The target was the DUF1425 domain-containing protein from Granulicella.

Target sequence: MNRMRLLAGAGVVMVLAGVSGCRSPYVQADVKNASGATVNLVEVDYPSASFGVQSLAPGAEFHYRFKILGEGETQILWTDAAEKQHTVKGPSLHEGLQGPLMVTITGATATWETQLH

Starting binder sequence: MLRQADYFELKIDILFKKAADIRIVKFEGDDGSYALFLSFKAGDKEYYVAILYDSDDKPIAAMHFKNEEEWDDKFSEVEDKFDIEQFGYFQ

Structure prediction before any mutation:
């Protein structure tokens, strides 16, 4: 206990900064509903899998992280409050990319923003 | 290809009735939510899925993996932290 307190001063900060400098192996996906109404059957497809939620309330987000296996395009699908289905293509991914990926449903369409490297 | 509607409209039950080599593992969260990790064969295809349920047993999120590796990795993430939010979470 006391040894951990003494090491936590400078050593923990340096270790956290150095270890925190190690990149996450994941794409951190954020799916946001900015359409003003509940959307349903939201699905994000990426090369090796898909994830999705039954319902996403106005202003709500769903967070998911994944590793990219293989390569290919992404897309998002959803059903709006008028029961119309939408599909919007996202970026192409290749194996090894990591970092934030955000897709925002804005109404009849969606926007993708990524900082993948 | 399976879609989210297939999972949330309980079409997985129809596939399950024809399935072989079924594996099911459950991970429970602290709030009564849980995730089921399922693998099975139906016809000539293998399926690797995970479904998040709320405390009322309603499916709220689902994942379909094309291969066992990513499915295993996701389960390990959830198990290693004893934390269902490693599956995925709403905000």

All structures and binding effects described here were predicted by computation, not measured in a laboratory.

The first mutant changed the binder's glutamate 46 to aspartate, methionine 63 to alanine and glutamate 79 to tyrosine. Only Met63, on the interface strand, had steady contacts, against target Phe51, Phe62 and Tyr64. Predicted affinity increased, and this mutant became the current lead. Ala63 still touched Phe51 and Tyr64, and the other new residues made no lasting contact. A small side chain may fit these aromatics better, though the mutations were not tested separately.

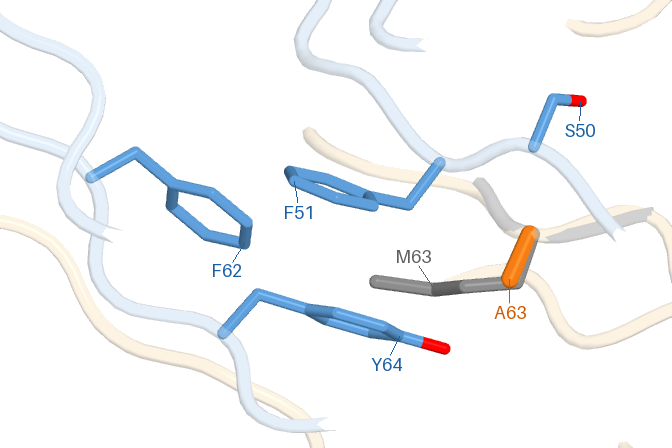
Methionine 63 to alanine (old side chain gray, new orange), with target Ser50, Phe51, Phe62 and Tyr64 in blue. These views use one predicted model apiece and draw its polar contacts as dashes; a bond that most other predictions lack is treated as absent in the text.

Next came phenylalanine 90 to histidine and glutamine 91 to threonine, on the terminal strand. Phe90 had rested against target Val53, Leu56 and Phe62, while Gln91 hydrogen-bonded to target His63 and paired backbones with Glu61. Predicted affinity was essentially unchanged, so the lead stayed. His90 lost only Leu56 and Thr91 kept glutamine's contacts, suggesting adequate substitutes.

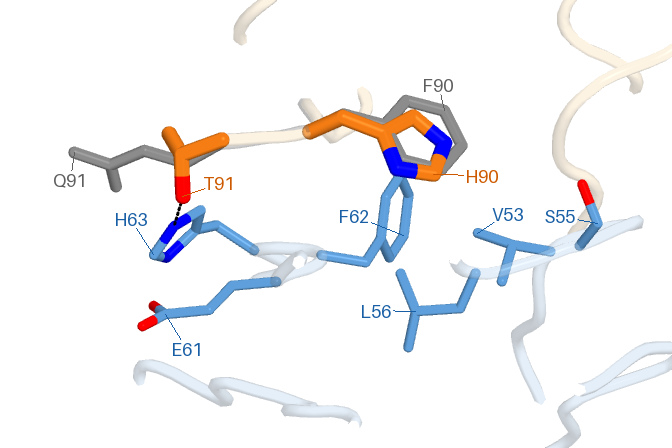
Phenylalanine 90 to histidine and glutamine 91 to threonine, near target Val53, Leu56, Phe62 and His63.

Glutamine 4 to glutamate was paired with histidine 64 to methionine. Gln4, in the first helix, had touched target Glu43 and Gly52, and His64 had paired backbones with target Ser50. Predicted binding held level. Glu4 disengaged, perhaps repelled by Glu43, but Met64 kept the pairing, which needs no particular side chain.

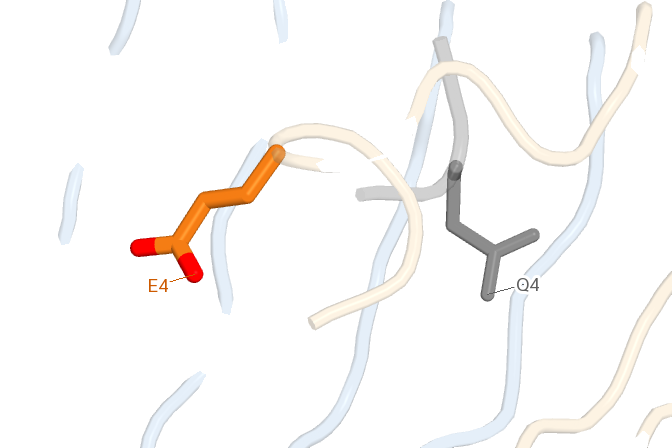
Glutamine 4 to glutamate, with the old binder overlaid on the new pose and no target residue near enough to draw.

Another mutant combined arginine 3 to glycine, glutamate 77 to methionine and glutamine 91 to asparagine. Arg3 had formed salt bridges with target Glu43 and Asp45, helical Glu77 had bonded to target Tyr26 and Arg65, and Gln91 to Glu61 and His63. Predicted affinity hardly moved. The salt bridges vanished, but Met77 still touched Tyr26, binder Asp73 bonded to it, and Asn91 kept its hydrogen bonds. Those charge pairs appeared dispensable.

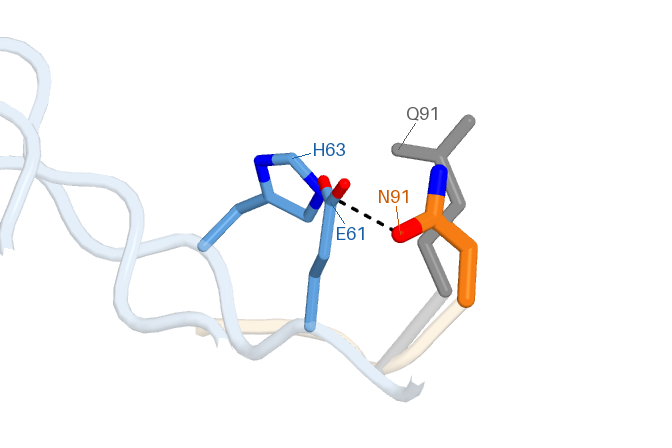
Glutamine 91 to asparagine, beside target Glu61 and His63.

Tyrosine 89 to phenylalanine came with phenylalanine 90 to tyrosine. Tyr89 had paired backbones with target His63, and Phe90 had covered target Val53, Leu56 and Phe62. The exchange was predicted to weaken binding. Phe89 moved onto Val53 and Phe62, Tyr90 merely grazed His63, and backbone bonds to His63 and Glu61 disappeared, suggesting that the strand had slipped.

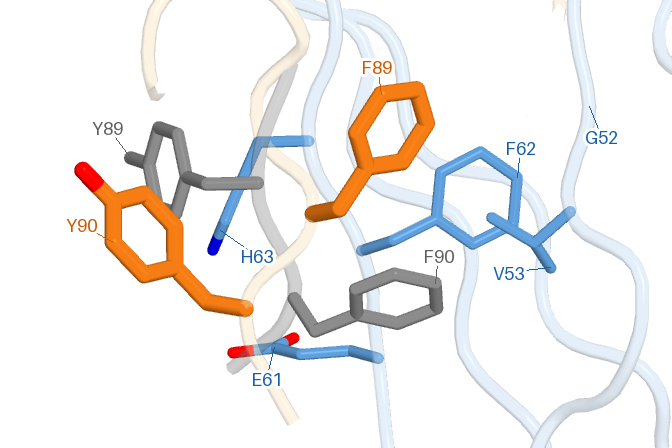
Tyrosine 89 to phenylalanine and phenylalanine 90 to tyrosine near target Val53, Phe62 and His63, with the old binder overlaid.

Glutamine 4 to lysine, phenylalanine 8 to leucine and lysine 74 to glutamate altered helical positions. Gln4 had touched target Glu43 and Gly52, and Phe8 target Leu41, Val53 and Gln54. Lys74 had lain against target Tyr64 and bonded to Arg65's backbone. Predicted affinity decreased sharply. Lys4 touched Glu43 and Ser50, Leu8 reached only Val53, and Glu74 nearly lost contact. Glutamate cannot replace lysine's hydrogen-bond donor, which probably compounded the lost packing.

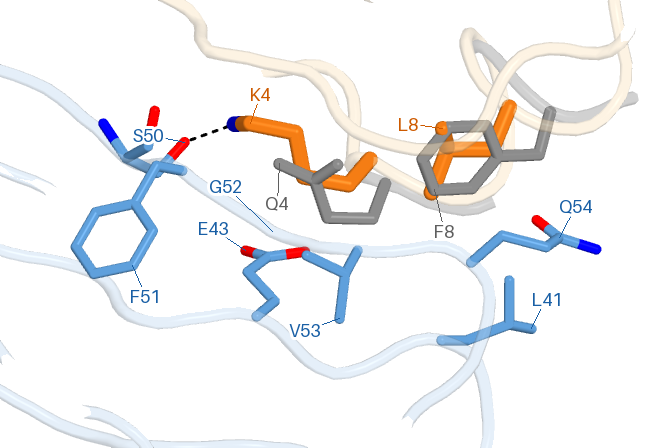
Glutamine 4 to lysine and phenylalanine 8 to leucine near target Leu41, Glu43 and Val53, with the old binder overlaid.

The following mutant carried phenylalanine 8 to tryptophan, glutamate 70 to arginine and glutamine 86 to asparagine. Phe8 had covered the target's Val53 patch, helical Glu70 had hydrogen-bonded to target Tyr46 and Ser48, and the loop residue Gln86 to target Arg65. Binding was predicted to weaken greatly. No reliable pose emerged, so added bulk, reversed charge and shortened reach all remained possible causes.

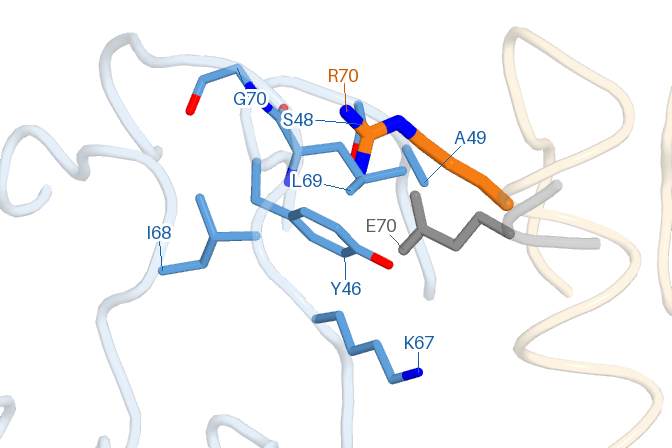
Glutamate 70 to arginine, placed on the earlier pose near target Tyr46, Ser48 and Lys67.

Histidine 64 to serine, phenylalanine 65 to leucine and glutamine 86 to histidine followed. The original residues had contacted target Ser50, Ala49 and Arg65, respectively. Predicted affinity fell steeply. The binder's placement was too uncertain for contacts to explain this, although serine and leucine might support the strand less well.

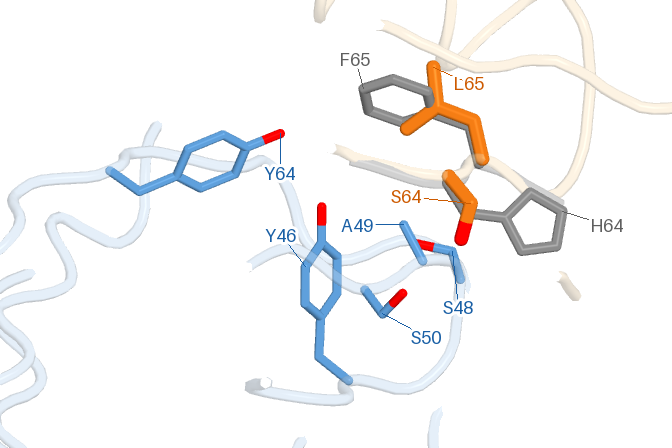
Phenylalanine 65 to leucine and histidine 64 to serine, placed on the earlier pose near target Ala49, Ser50 and Tyr64.

Alanine 62 to valine was tried with lysine 74 to glutamate. Ala62 had paired backbones with target Gly52, and Lys74 had engaged target Tyr64 and Arg65. A large decrease in predicted affinity resulted. Val62 kept its pairing, while Glu74 again scarcely reached its partners. The repeat cast suspicion on glutamate, without clearing the bulkier valine.

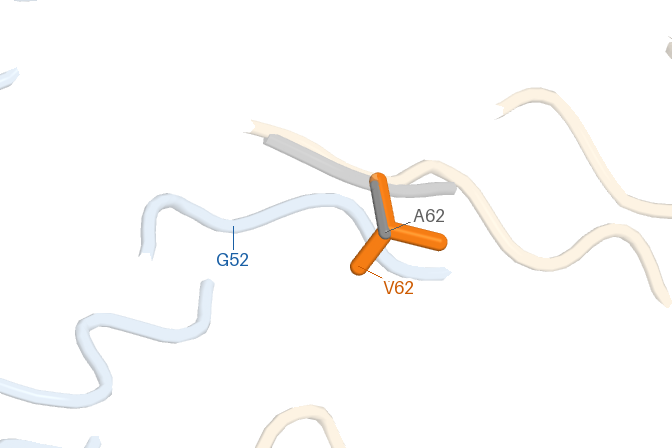
Alanine 62 to valine, opposite target Gly52.

Isoleucine 60 to methionine accompanied two loop mutations, asparagine 67 to leucine and glycine 88 to arginine. Ile60 had paired backbones with target Gln54, while Asn67 had brushed target Ser48 and Leu69, and Gly88 target Phe62, His63 and Tyr64. These were predicted to weaken binding substantially. Met60 stayed paired and Leu67 met Leu69, but Arg88 found no partner and the binder shifted, breaking the bonds from Gln86 and Tyr89. The loop may have needed glycine's flexibility.

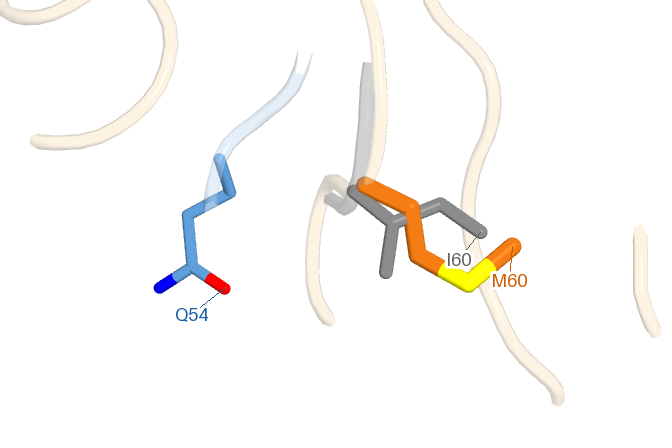
Isoleucine 60 to methionine beside target Gln54, with the old binder overlaid.

Arginine 3 to histidine, alanine 61 to tyrosine and histidine 64 to threonine came next. Arg3 had bridged to target Glu43 and Asp45, Ala61 had touched target Phe62, and His64 had paired with target Ser50. Predicted affinity dropped markedly. His3 rested on Glu43, Thr64 stayed paired, and Tyr61 touched Val53 and Phe62. The contacts offered no clear explanation, though tyrosine may have crowded the strands.

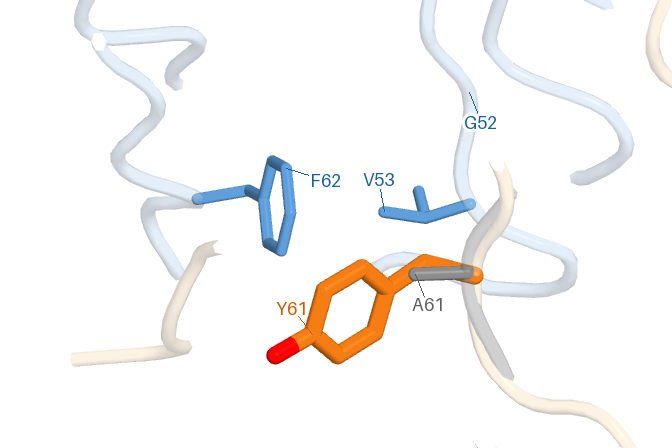
Alanine 61 to tyrosine near target Gly52, Val53 and Phe62, with the old binder overlaid.

A further mutant changed aspartate 73 to tryptophan, tyrosine 89 to leucine and glutamine 91 to leucine. Helical Asp73 had formed a salt bridge with target Lys67, while Tyr89 and Gln91 had paired with target His63 and Glu61. Predicted affinity decreased. Trp73 spread across target Tyr26, Arg65, Phe66 and Lys67, but binder Glu77 left Tyr26 and both leucines barely engaged. The new packing apparently could not replace the strand pairing.

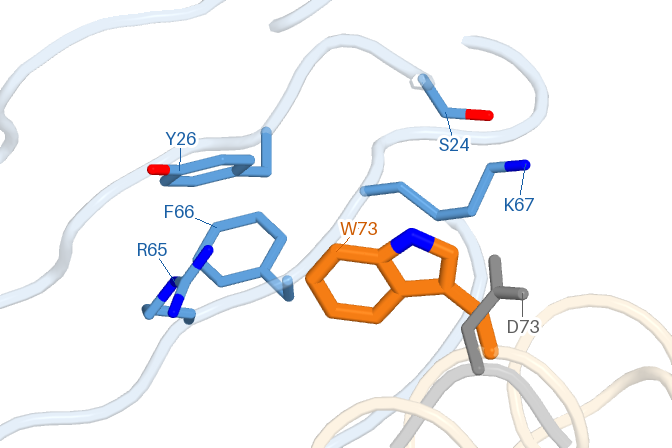
Aspartate 73 to tryptophan near target Tyr26, Arg65, Phe66 and Lys67, with the old binder overlaid.

Histidine 64 to methionine returned alongside phenylalanine 65 to tyrosine. His64 had paired with target Ser50, and Phe65 had leaned on target Ala49. Predicted binding remained about the same. Both contacts survived, and Tyr65 added a hydrogen bond to target Tyr64, perhaps only repaying the cost of taking its hydroxyl out of water.

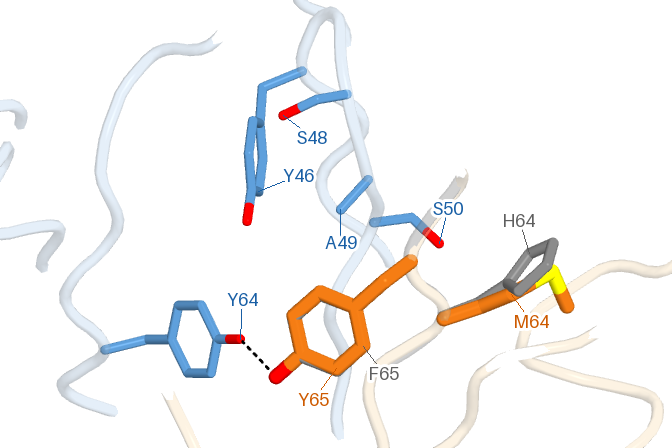
Phenylalanine 65 to tyrosine and histidine 64 to methionine near target Ala49, Ser50 and Tyr64, with the old binder overlaid.

Lysine 66 to arginine was combined with tyrosine 89 to phenylalanine. The loop residue Lys66 had bonded to target Pro47 and Ser48, and Tyr89 to target His63. The pair was predicted to weaken binding severely. Arg66 kept its hydrogen bonds, but Phe89 disengaged, the binder moved, and its Glu77 left target Tyr26. Tyrosine's hydroxyl may have helped position the terminal strand.

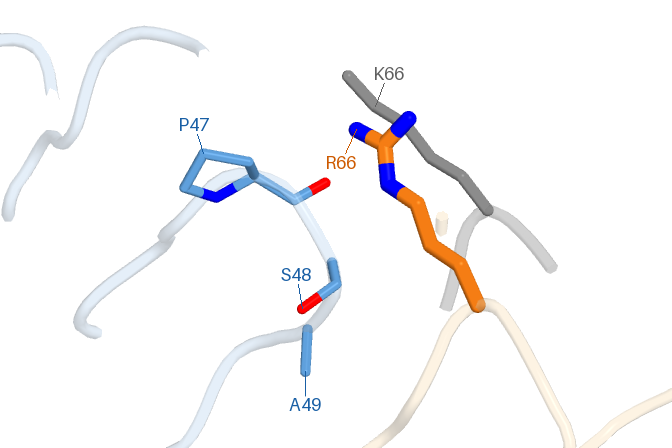
Lysine 66 to arginine, beside target Pro47, Ser48 and Ala49.

Then came glutamine 4 to serine, alanine 62 to histidine and phenylalanine 65 to valine. Gln4 had touched target Glu43 and Gly52, Ala62 had paired with Gly52, and Phe65 had met target Ala49. Predicted affinity was far lower. Without a trustworthy pose, crowding at 62 and loss of the ring at 65 were only conjectures.

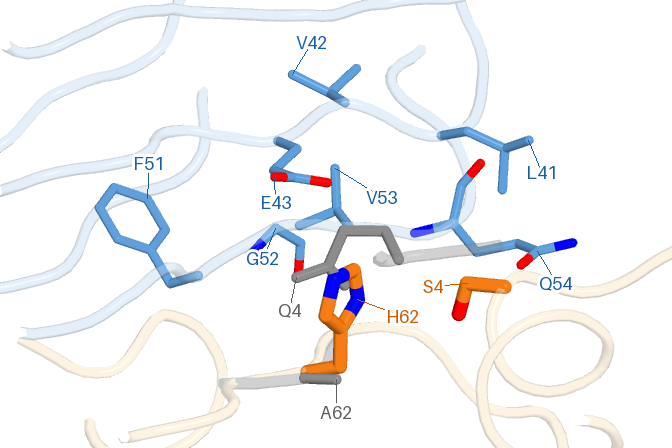
Glutamine 4 to serine and alanine 62 to histidine, placed on the earlier pose near target Glu43, Gly52 and Val53.

Alanine 61 to serine, lysine 74 to isoleucine and glycine 88 to tryptophan were tested together. Ala61 had touched target Phe62, Lys74 had engaged target Tyr64 and Arg65, and Gly88 had lain loosely beside Tyr64. Predicted affinity declined steeply. Ser61 bonded to target Gly52's backbone and Trp88 met Tyr64, but Ile74 hardly reached the target, and the side chains of Gln86 and Gln91 lost their hydrogen bonds. Isoleucine's short reach and tryptophan's bulk were plausible causes.

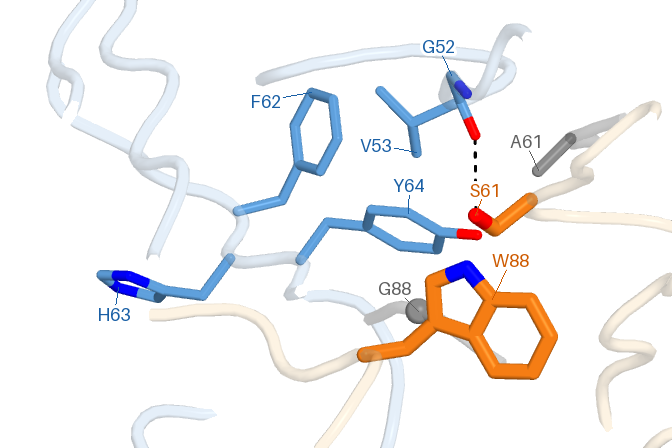
Alanine 61 to serine and glycine 88 to tryptophan, near target Gly52, Phe62 and Tyr64.

Alanine 63 to asparagine was joined by lysine 74 to arginine. Ala63 had sat against target Phe51 and Tyr64, and Lys74 against Tyr64 and Arg65. Binding was predicted to weaken considerably. Both replacements kept those contacts, and Asn63 even bonded to Tyr64, but binder Ala61 and Gln86 lost their partners. A polar amide among aromatics may have been costly, as may arginine's larger tip.

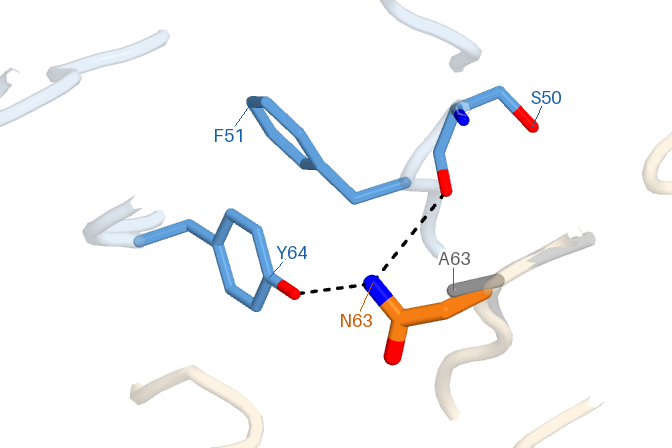
Alanine 63 to asparagine near target Ser50, Phe51 and Tyr64, with the old binder overlaid.

Another mutant held asparagine 67 to tryptophan, glutamate 70 to phenylalanine and phenylalanine 90 to isoleucine. Asn67 had skimmed target Ser48 and Leu69, Glu70 had bonded to target Tyr46 and Ser48, and Phe90 had covered the Val53 patch. Predicted affinity decreased greatly. The pose changed, with both new rings meeting Leu69 and Ile90 retaining only Val53. Added hydrophobic contact seemingly could not offset the lost bonds and packing.

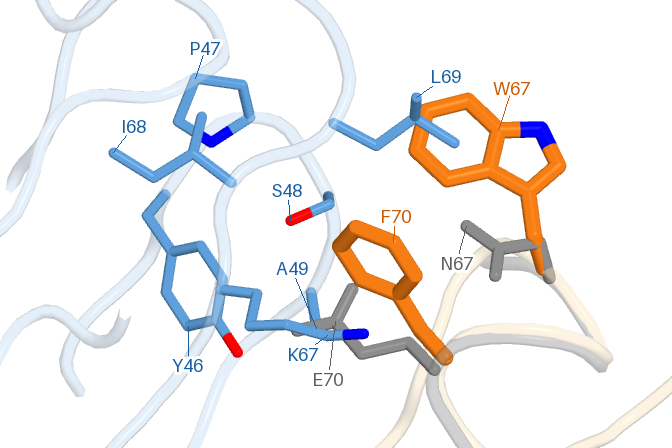
Glutamate 70 to phenylalanine and asparagine 67 to tryptophan, near target Tyr46, Ser48, Lys67 and Leu69.

Tyrosine 7 to leucine was paired with histidine 64 to methionine. Tyr7, in the first helix, had no lasting target contact, and His64 had paired with target Ser50. The mutations were predicted to strengthen binding, and both entered the current lead. Leu7 stayed off the target and Met64 stayed paired. Binder Gln4 gained contact with Ser50 but lost its bond to Glu43, and Arg3 lost its salt bridges. The contacts did not explain the gain, but since earlier Met64 mutants were neutral, Leu7 may have helped by repacking the binder.

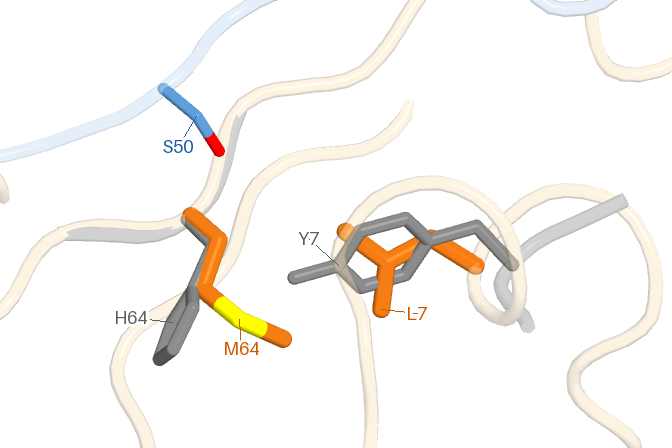
Histidine 64 to methionine and tyrosine 7 to leucine, with target Ser50.

That mutant was the best overall, with a confidently modelled interface and much higher predicted affinity than the start. It carried tyrosine 7 to leucine, glutamate 46 to aspartate, methionine 63 to alanine, histidine 64 to methionine and glutamate 79 to tyrosine.

Final binder sequence: MLRQADLFELKIDILFKKAADIRIVKFEGDDGSYALFLSFKAGDKDYYVAILYDSDDKPIAAAMFKNEEEWDDKFSEVYDKFDIEQFGYFQ

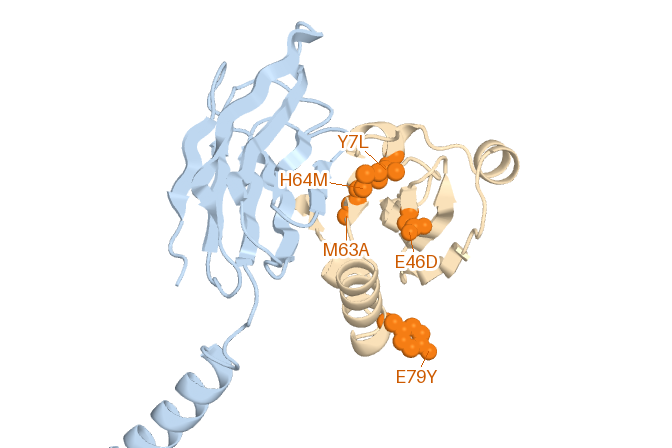
The final complex, with the target pale blue, the binder pale orange and the changed side chains as orange spheres.

Against this target, the predictions favored backbone pairing along two edges: binder positions 60, 62, 64 and 66 with target Gln54, Gly52, Ser50 and Ser48, and binder Tyr89 and position 91 with target His63 and Glu61. They favored alanines at binder positions 61 to 63, methionine at 64, an aromatic at 65 against target Ala49, and rings at 8 and 90 around target Val53, where histidine also served at 90. Among the binder's polar residues, they favored Glu70 near target Ser48, Lys74 along Tyr64 and Gln86 near Arg65, whereas the salt bridges from Arg3 and Glu77 seemed optional.

The predictions argued against enlarging those alanines or Gly88, and against replacing Lys74 or Tyr89, although every such mutation was tested alongside others. Extra contacts were not enough to raise predicted affinity when the strand pairing or the pose was disturbed.